# Antibody substitutions against a putative pterin-4-alpha-carbinolamine dehydratase

The target was a putative pterin-4-alpha-carbinolamine dehydratase from Cyanophyceae: MATPAPLSKEELNVALSQISDWSIKDGKLHRQFQFASFVEAFGFMSSVALVAEAAGHHPEWFNVYNRVTIDLTTHDAGGITSKDIELASKVDKLAK

Starting antibody Fv, numbered sequentially along each chain: VH: QVQLQQSGTELVMPGASVKMSCKASGYTSTLDDMHWVKQRPGQGLEWIGSILLSNGRISHNEKFKGKATLTVDESSSTAYMQLSSLTSEDSAVYFCSRESLVDPDSNYWGQGTSVTVSS VL: DIVLTQSPAILSVSPGERVSFSCRASQNVLYFLHWYQQRTNESPRLIIKYAKDLQSGIPSRFSGSGSGTDFTLSINSVESEDIADYYCQQDLGEPYTFGGGTKLELK

In silico complex, binder last:
Amino acid sequence: MATPAPLSKEELNVALSQISDWSIKDGKLHRQFQFASFVEAFGFMSSVALVAEAAGHHPEWFNVYNRVTIDLTTHDAGGITSKDIELASKVDKLAK
Amino acid sequence: QVQLQQSGTELVMPGASVKMSCKASGYTSTLDDMHWVKQRPGQGLEWIGSILLSNGRISHNEKFKGKATLTVDESSSTAYMQLSSLTSEDSAVYFCSRESLVDPDSNYWGQGTSVTVSS
Amino acid sequence: DIVLTQSPAILSVSPGERVSFSCRASQNVLYFLHWYQQRTNESPRLIIKYAKDLQSGIPSRFSGSGSGTDFTLSINSVESEDIADYYCQQDLGEPYTFGGGTKLELK
């Protein structure tokens, strides 16, 4: 399976209009999430972990108490690809 | 290996409500999205909305907001859609479809529920 | 809403012929474009996901191509079991939308 090419600026703008809670930070898709509790944040991360592993595409992330910060990029491509957009969409569904 | 069984044909009066079901059998996961799709004769397919089983997140086609109400009973692996204030424009076949966020081979469709709103 | 325009409305072909179905999106959907087959009196069936990924159990005579706004579904040698309506569908943006469909007929 070939690594997809990085998205053009125009393609990134199209994607961001559909996943508007995400932004570009340091060349990566970026979003912070906040939950009611640590257990809810951890449950969210556990679900994201299952989706990421099934996709073979994993986030850069960290968690402090009820907050989770997620950055998405495709290292082999040197930028944001359609794989990052696909994962971001699924992450949004899991965040409710 | 997952099968979706939808409830039977509905013949209903204008102004009434109908609640239809979509029950999964076989192995299921809470990381599944349950979609509902309307098909009127000669009109193709129209997405109504979806509900994620793990957290109850609902995504709506704005056109159906207020018309269709989506719910799930996770313990019975059954999704429900209620249509309210029925008119002849609601006469259609309604499909449920289950899509896994983690299993690429898990796109399953029910057989459809036919709803006829009498004039 | 992202409008998907399928053409032609009807394809009439002889068995063994190659056939192509066109889907054009009103705005860029990247590769978030999927193809469904629906035979008479049946439920839709996903055949291609993400523009080109053939689904399990779907014959290798089916293929998909394209990205962005122009997408093609192809059958390289039509068989009688392929007689159906074919729909494209996008899920980049809500509401998810379907094309109007293309009916495949045998001559």

Every structure and every effect on binding described here was computed by a predictive model, not measured.

## VL Y31F

VL Y31, in CDR-L1, rested against target S82 and hydrogen-bonded to target E86. The phenylalanine mutant scored level with the starting design, which remained the incumbent. The ring still met S82, but the hydrogen bond disappeared with the hydroxyl, suggesting that it had contributed little.

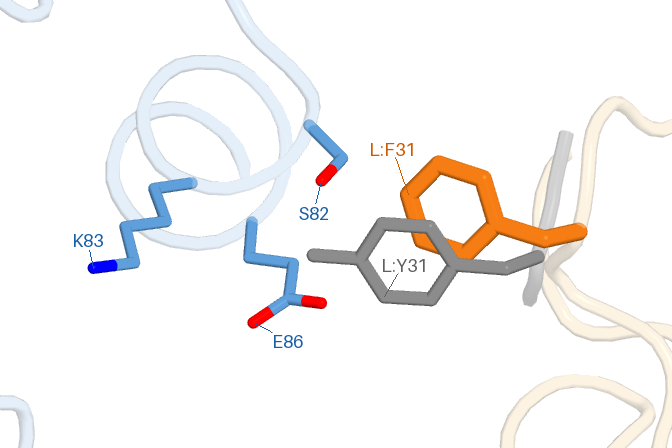
VL Y31F near target S82, K83 and E86, with the old side chain gray, the new one orange and target residues blue. In every panel, a dashed line is a polar contact in that particular model; the text follows the consensus of the predictions, so the two can differ.

## VH R57F; VL F32Y, G93A

VH R57 lay against target K93 and K96, VL F32 against target I85 and E86, and VL G93 grazed target Q18. This mutant scored below the incumbent.

VH F57 kept only K96, VL Y32 hydrogen-bonded to the E86 backbone, and VL A93 settled against Q18. Losses elsewhere may have outweighed the gains, including hydrogen bonds from VH N55 to the target L94 backbone and from VL Y96 to target K93.

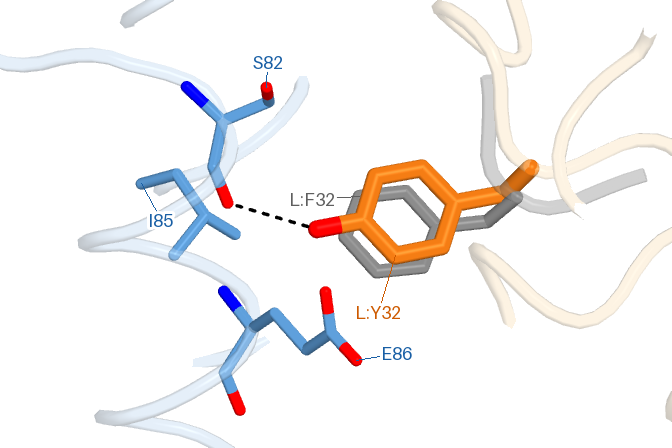
VL F32Y beside target S82, I85 and E86.

## VH N55D; VL Y31K, F32L, L92G

VH N55, in CDR-H2, hydrogen-bonded to the backbone of target K93 and L94. VL Y31 and F32 covered target S82, I85 and E86, while VL L92 touched target Q18.

The combination scored far below the incumbent and could not be placed reliably on the target. Aspartate lacks asparagine's hydrogen-bond donor and glycine has no side chain to pack, but neither explanation was tested alone.

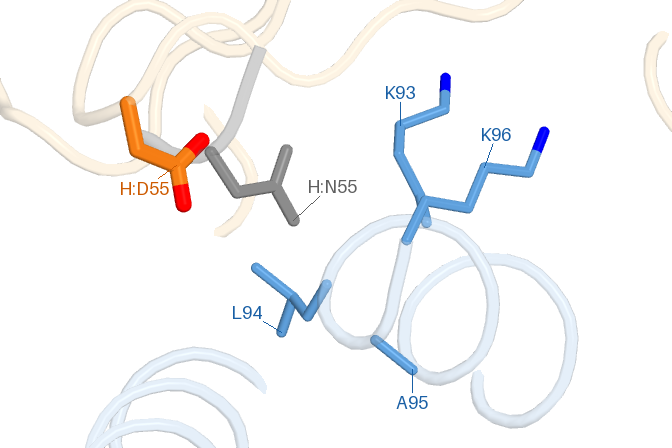
VH N55D with target K93, L94, A95 and K96.

## VH N55T, L101W, V102I; VL F32Y

VH N55 held the target's C-terminal backbone, and VL F32 met target I85 and E86. In CDR-H3, VH L101 and V102 covered a hydrophobic patch formed by target L50, V51 and L94. Together, the substitutions scored far below the incumbent.

The antibody shifted. VH W101 spread across target V51, K90, K93 and L94, VH I102 moved to target A54, and VL Y32 bonded to target backbone, while VH T55 made no hydrogen bonds. The bulky tryptophan may have displaced CDR-H2.

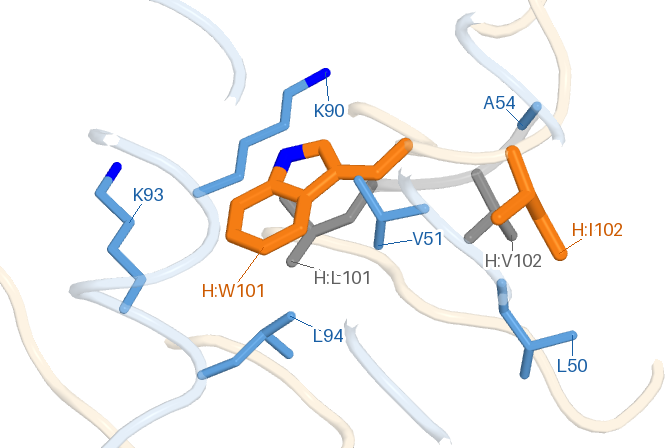
VH L101W and V102I among target L50, V51, A54, K90, K93 and L94.

## VH L52Q, S54I; VL F32W, Y50I

VH L52 leaned on target K93 and L94, whereas VH S54 had no stable partner. VL F32 and Y50 both met target E86, the latter with a hydrogen bond. The mutant scored far below the incumbent, with no dependable binding geometry. A polar glutamine on a nonpolar surface, or crowding by tryptophan, could have been responsible.

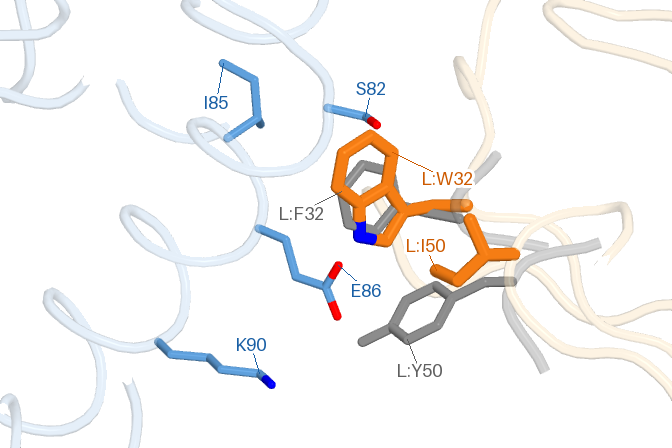
VL F32W and Y50I near target S82, I85, E86 and K90.

## VH D33E, R57F; VL Y31K

VH D33, in CDR-H1, formed a salt bridge with target K93. VH R57 touched target K93 and K96, and VL Y31 touched target S82 and E86. Scoring above the starting design, this mutant became the incumbent.

VH E33 kept the salt bridge and also packed against K93, plausibly through its extra methylene. VH F57 retained K96, VL K31 retained S82, and VH L101 gained target K90. Glutamate's reach was an attractive explanation, although none of the substitutions was isolated.

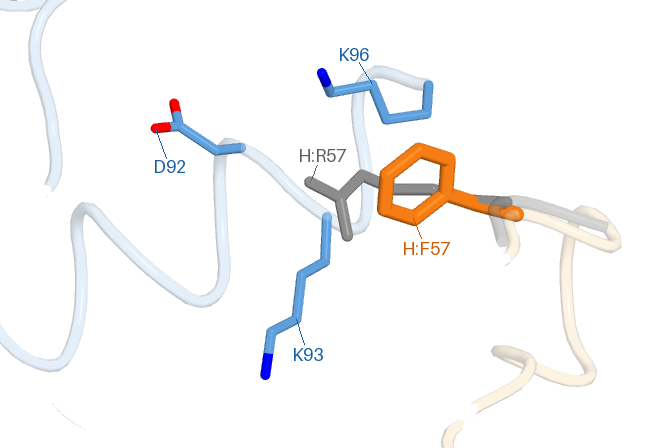
VH R57F beside target D92, K93 and K96.

## VH L31A, S54D, F57V; VL Y96A

VH L31 contacted target L50, VH S54 brushed target L94, and VH F57 lay against target K96. VL Y96 hydrogen-bonded to target K93. Their replacements scored far below the incumbent.

VH V57 still reached K96, which gained a hydrogen bond from VH S59. However, VH A31 left L50, VH D54 and VL A96 had no lasting contacts, and VH L52 lost its packing. The smaller side chains probably left the interface underfilled.

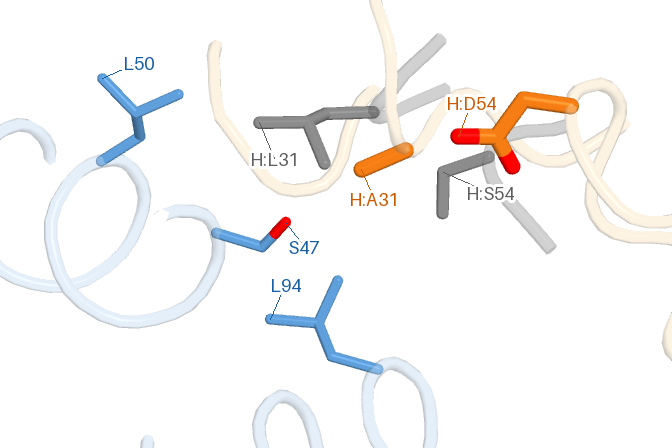
VH L31A and S54D near target S47, L50 and L94.

## VL D91E

VL D91, in CDR-L3, made no consistent contact with the target. The mutant scored about the same as the incumbent and was not kept. Glutamate found no partner either, as might be expected of a conservative substitution away from the contact surface. Elsewhere, VH F57 gained target K93 and VL N28 lost target V14.

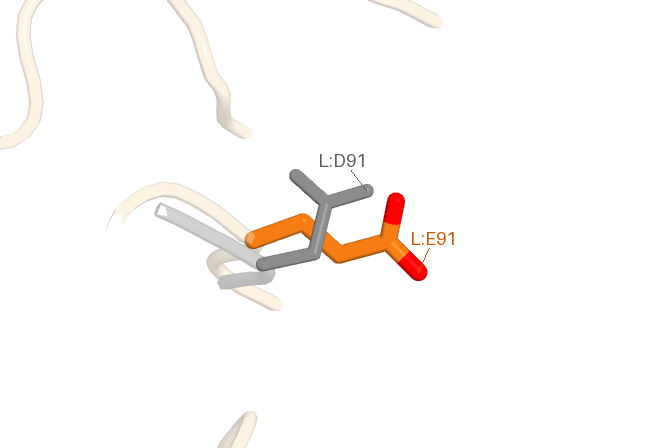
VL D91E, with no target residue near enough to draw.

## VL F32Y

VL F32 now sat against target S82, I85 and E86. With a hydroxyl added, the mutant scored above the incumbent and replaced it.

VL Y32 both packed against E86 and hydrogen-bonded to it, while VL Y50 let go of that residue. VL L30 gained target V14, and VL K31 left S82. This lone substitution suggested that a ring bearing a donor suited the glutamate site. Both earlier mutants containing it had scored below their incumbent, so a useful substitution could evidently be masked by its surroundings.

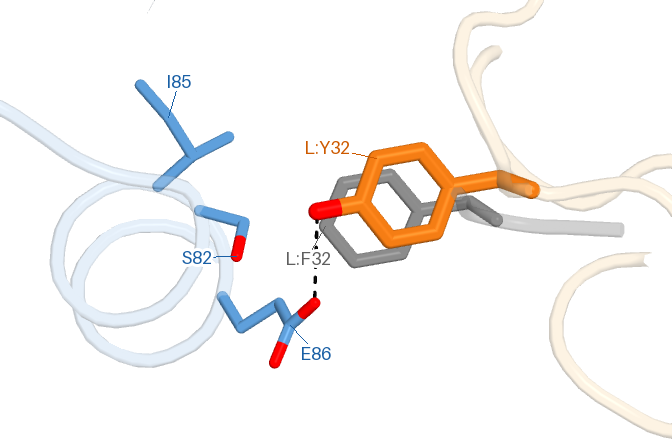
VL F32Y with target S82, I85 and E86.

## VH F57Y; VL Y32D, G93L, Y96F

VH F57 touched target K96, and VL G93 skimmed target Q18. VL Y32 and Y96 hydrogen-bonded to target E86 and K93, respectively. This set scored far below the incumbent.

VH Y57 added packing against K93 and VL L93 against Q18, but VL F96 lost its partner. VL D32 put a negative charge beside E86, making repulsion a likely contributor.

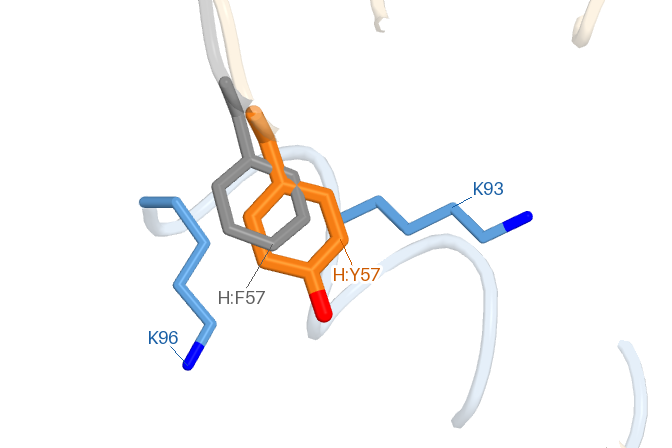
VH F57Y beside target K93 and K96.

## VH L52F, F57R; VL K31P, E94A

VH L52 and F57 covered target K93, L94 and K96. VL K31 by now formed a salt bridge with target E86, and VL E94 just reached target Q18. The mutant scored far below the incumbent, and its placement was uncertain. Proline could not supply the salt bridge and may have distorted CDR-L1, while phenylalanine may have crowded CDR-H2.

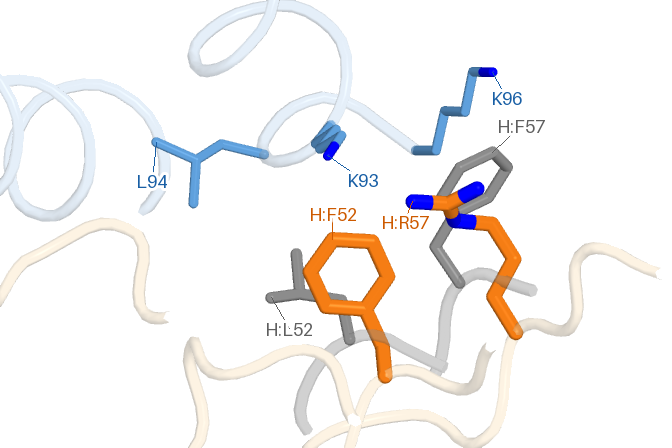
VH F57R and L52F near target K93, L94 and K96.

## VH S54I, P104D; VL Y50S, G93A

VH S54 lightly touched target L94, as VL G93 did target Q18. Neither VH P104 nor VL Y50 had a steady partner. The mutant scored above the incumbent, and all four substitutions were carried forward.

VH D104, in CDR-H3, formed a salt bridge with target K90. VH I54 and VL A93 made only glancing contacts, and VL S50 no lasting ones. VL L30 gained target A15, while VL Y96 lost its hydrogen bond to target K93. The new charge pair was the most plausible benefit, though it was never tested separately.

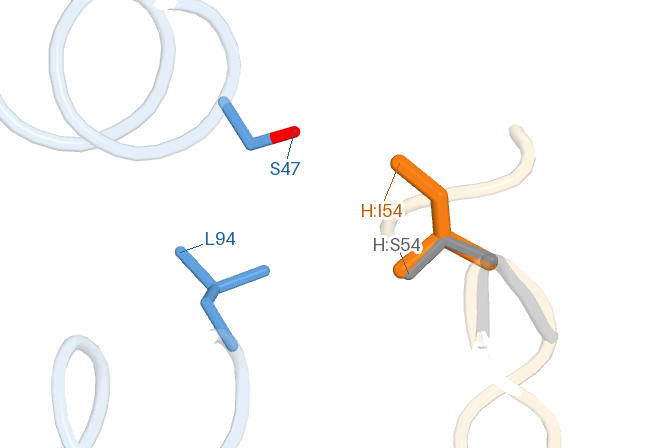
VH S54I with target S47 and L94.

## VH F57Q; VL K31P, L92F

VH F57 rested on target K96, VL K31 paired with target E86, and VL L92 met target Q18. Changed together, they scored far below the incumbent.

VH Q57 kept K96, and VL F92 spread over target V14, A15 and Q18. However, E86 lost both its salt bridge and its hydrogen bond from VL Y32. The extra packing apparently could not compensate for those polar interactions.

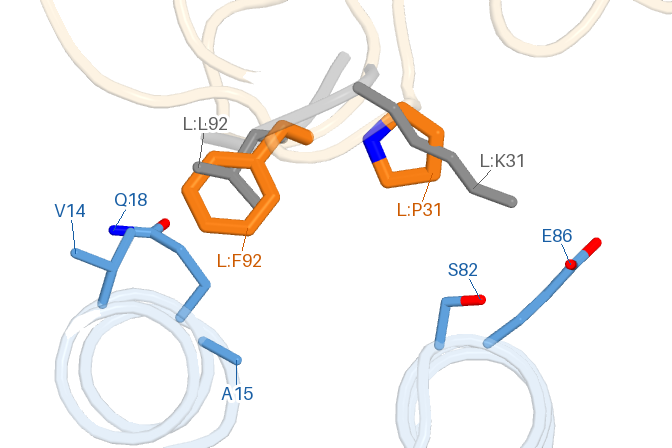
VL L92F and K31P with target V14, A15, Q18, S82 and E86.

## VH F57D, L101D, V102H; VL K31Y

VH L101 engaged target K90 and L94, and VH V102 covered target L50, V51 and A54. VH F57 met target K96, while VL K31 paired with target E86. The result scored far below the incumbent and yielded no trustworthy arrangement. Charged or polar groups facing the hydrophobic patch were a likely cause, since burying them costs favorable interactions with water.

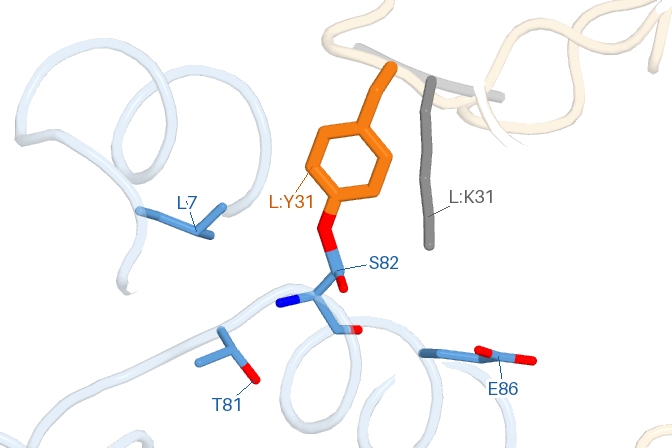
VL K31Y near target L7, T81, S82 and E86.

## VH N55V; VL Y32F, A93S

VH N55 hydrogen-bonded to the backbone of target K93 and K96, and VL Y32 to target E86. VL A93 grazed target Q18. This mutant scored far below the incumbent.

The antibody repositioned, bringing VH V55 to target L7 and E11, and VL F32 to target V51, K90, K93 and L94. The VH D104 salt bridge was lost. The removed hydrogen bonds, being directional, had perhaps helped to fix the orientation.

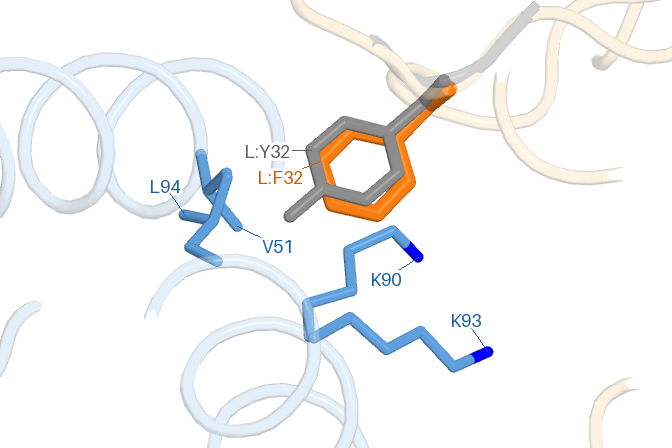
VL Y32F near target V51, K90, K93 and L94, with the old binder overlaid on the new pose.

## VH E33D, I54S, F57R; VL Y32F

Each substitution restored a starting residue. VH E33 paired with target K93, VH I54 brushed target S47 and L94, VH F57 touched target K96, and VL Y32 bonded to target E86. The reversion scored far below the incumbent.

VH D33 kept the salt bridge without the packing, VL F32 lacked the hydrogen bond, and VH S54 had no stable contact. These losses apparently mattered more than the contacts K93 gained with VH R57 and, through a salt bridge, VH E99.

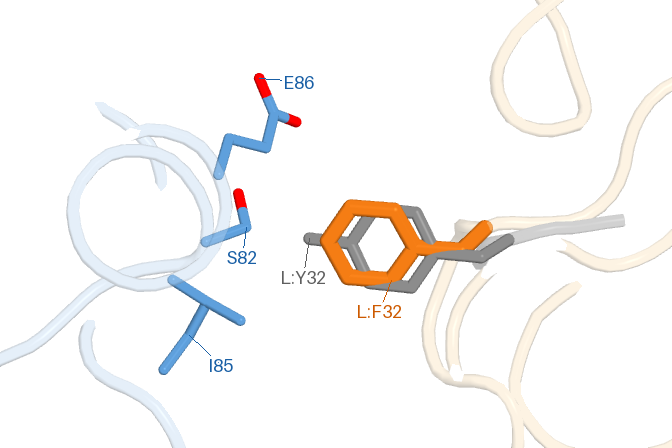
VL Y32F beside target S82, I85 and E86.

## VH N55V, L101Q; VL L92G, Y96V

VH N55 held the target's C-terminal backbone, and VH L101 lay on target K90 and L94. VL L92 contacted target Q18, while VL Y96 scarcely reached target K93. The mutant scored far below the incumbent. No reliable complex emerged, so the suspected cause, losing backbone hydrogen bonds and hydrophobic packing together, remained an inference.

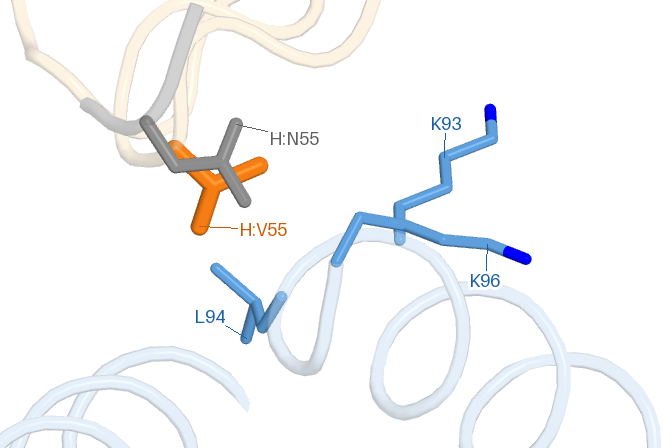
VH N55V near target K93, L94 and K96, with the mutant overlaid on the earlier design's pose.

## VH L31W

VH L31, in CDR-H1, rested against target L50. Tryptophan there scored below the incumbent. It kept L50 and added target V51, and VL A93 gained packing against target Q18, so the contacts did not explain the result. The large, rigid ring may have fitted less comfortably than leucine.

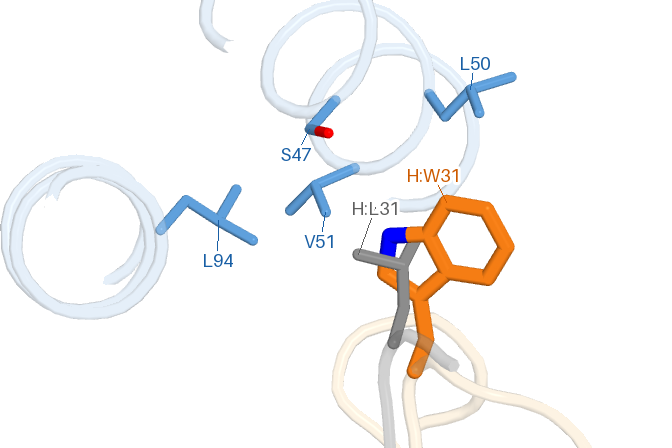
VH L31W among target S47, L50, V51 and L94.

## The final design

The best design carried VH D33E, S54I, R57F and P104D with VL Y31K, F32Y, Y50S and G93A. It scored far above the starting design, and its interface was predicted with confidence.

Final sequence: VH: QVQLQQSGTELVMPGASVKMSCKASGYTSTLDEMHWVKQRPGQGLEWIGSILLINGFISHNEKFKGKATLTVDESSSTAYMQLSSLTSEDSAVYFCSRESLVDDDSNYWGQGTSVTVSS VL: DIVLTQSPAILSVSPGERVSFSCRASQNVLKYLHWYQQRTNESPRLIIKSAKDLQSGIPSRFSGSGSGTDFTLSINSVESEDIADYYCQQDLAEPYTFGGGTKLELK

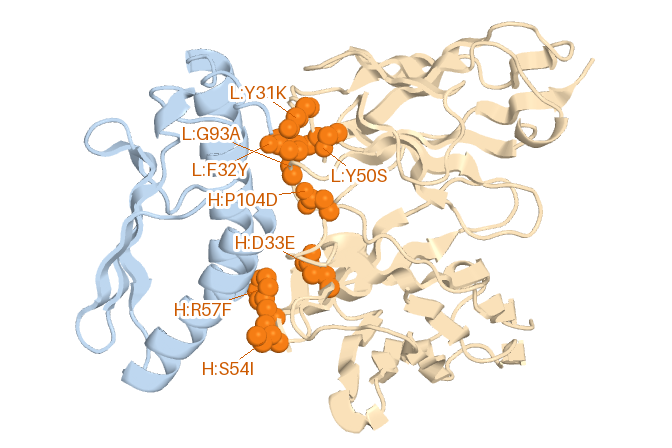
The whole final complex, with the target pale blue, the binder pale orange and side chains that differ from the start as orange spheres.

## What this target wanted from a binder

The predictions favored complementary charges along the target's C-terminal helix: VH E33 opposite target K93, VH D104 opposite target K90, and VL K31 opposite target E86. Each arrived with other substitutions. The clearest individual evidence supported tyrosine at VL 32, which offered E86 both a ring and a hydrogen bond.

They also favored modest aliphatic side chains, VH L31, L52, L101 and V102, over target L50, V51, A54 and L94. VH N55 supplied an amide for the target's terminal backbone, with VH F57 against target K96. On the target's N-terminal helix, VL N28, L30 and L92 covered target E11, V14, A15 and Q18.

Tryptophan at VH 31 was disfavored on its own. The other warnings came from combined substitutions and were less certain: replacing VH N55, shrinking the aliphatic residues or making them bulky or polar, putting proline at VL 31, and placing an acid beside target E86. Added contacts alone did not ensure better predicted binding.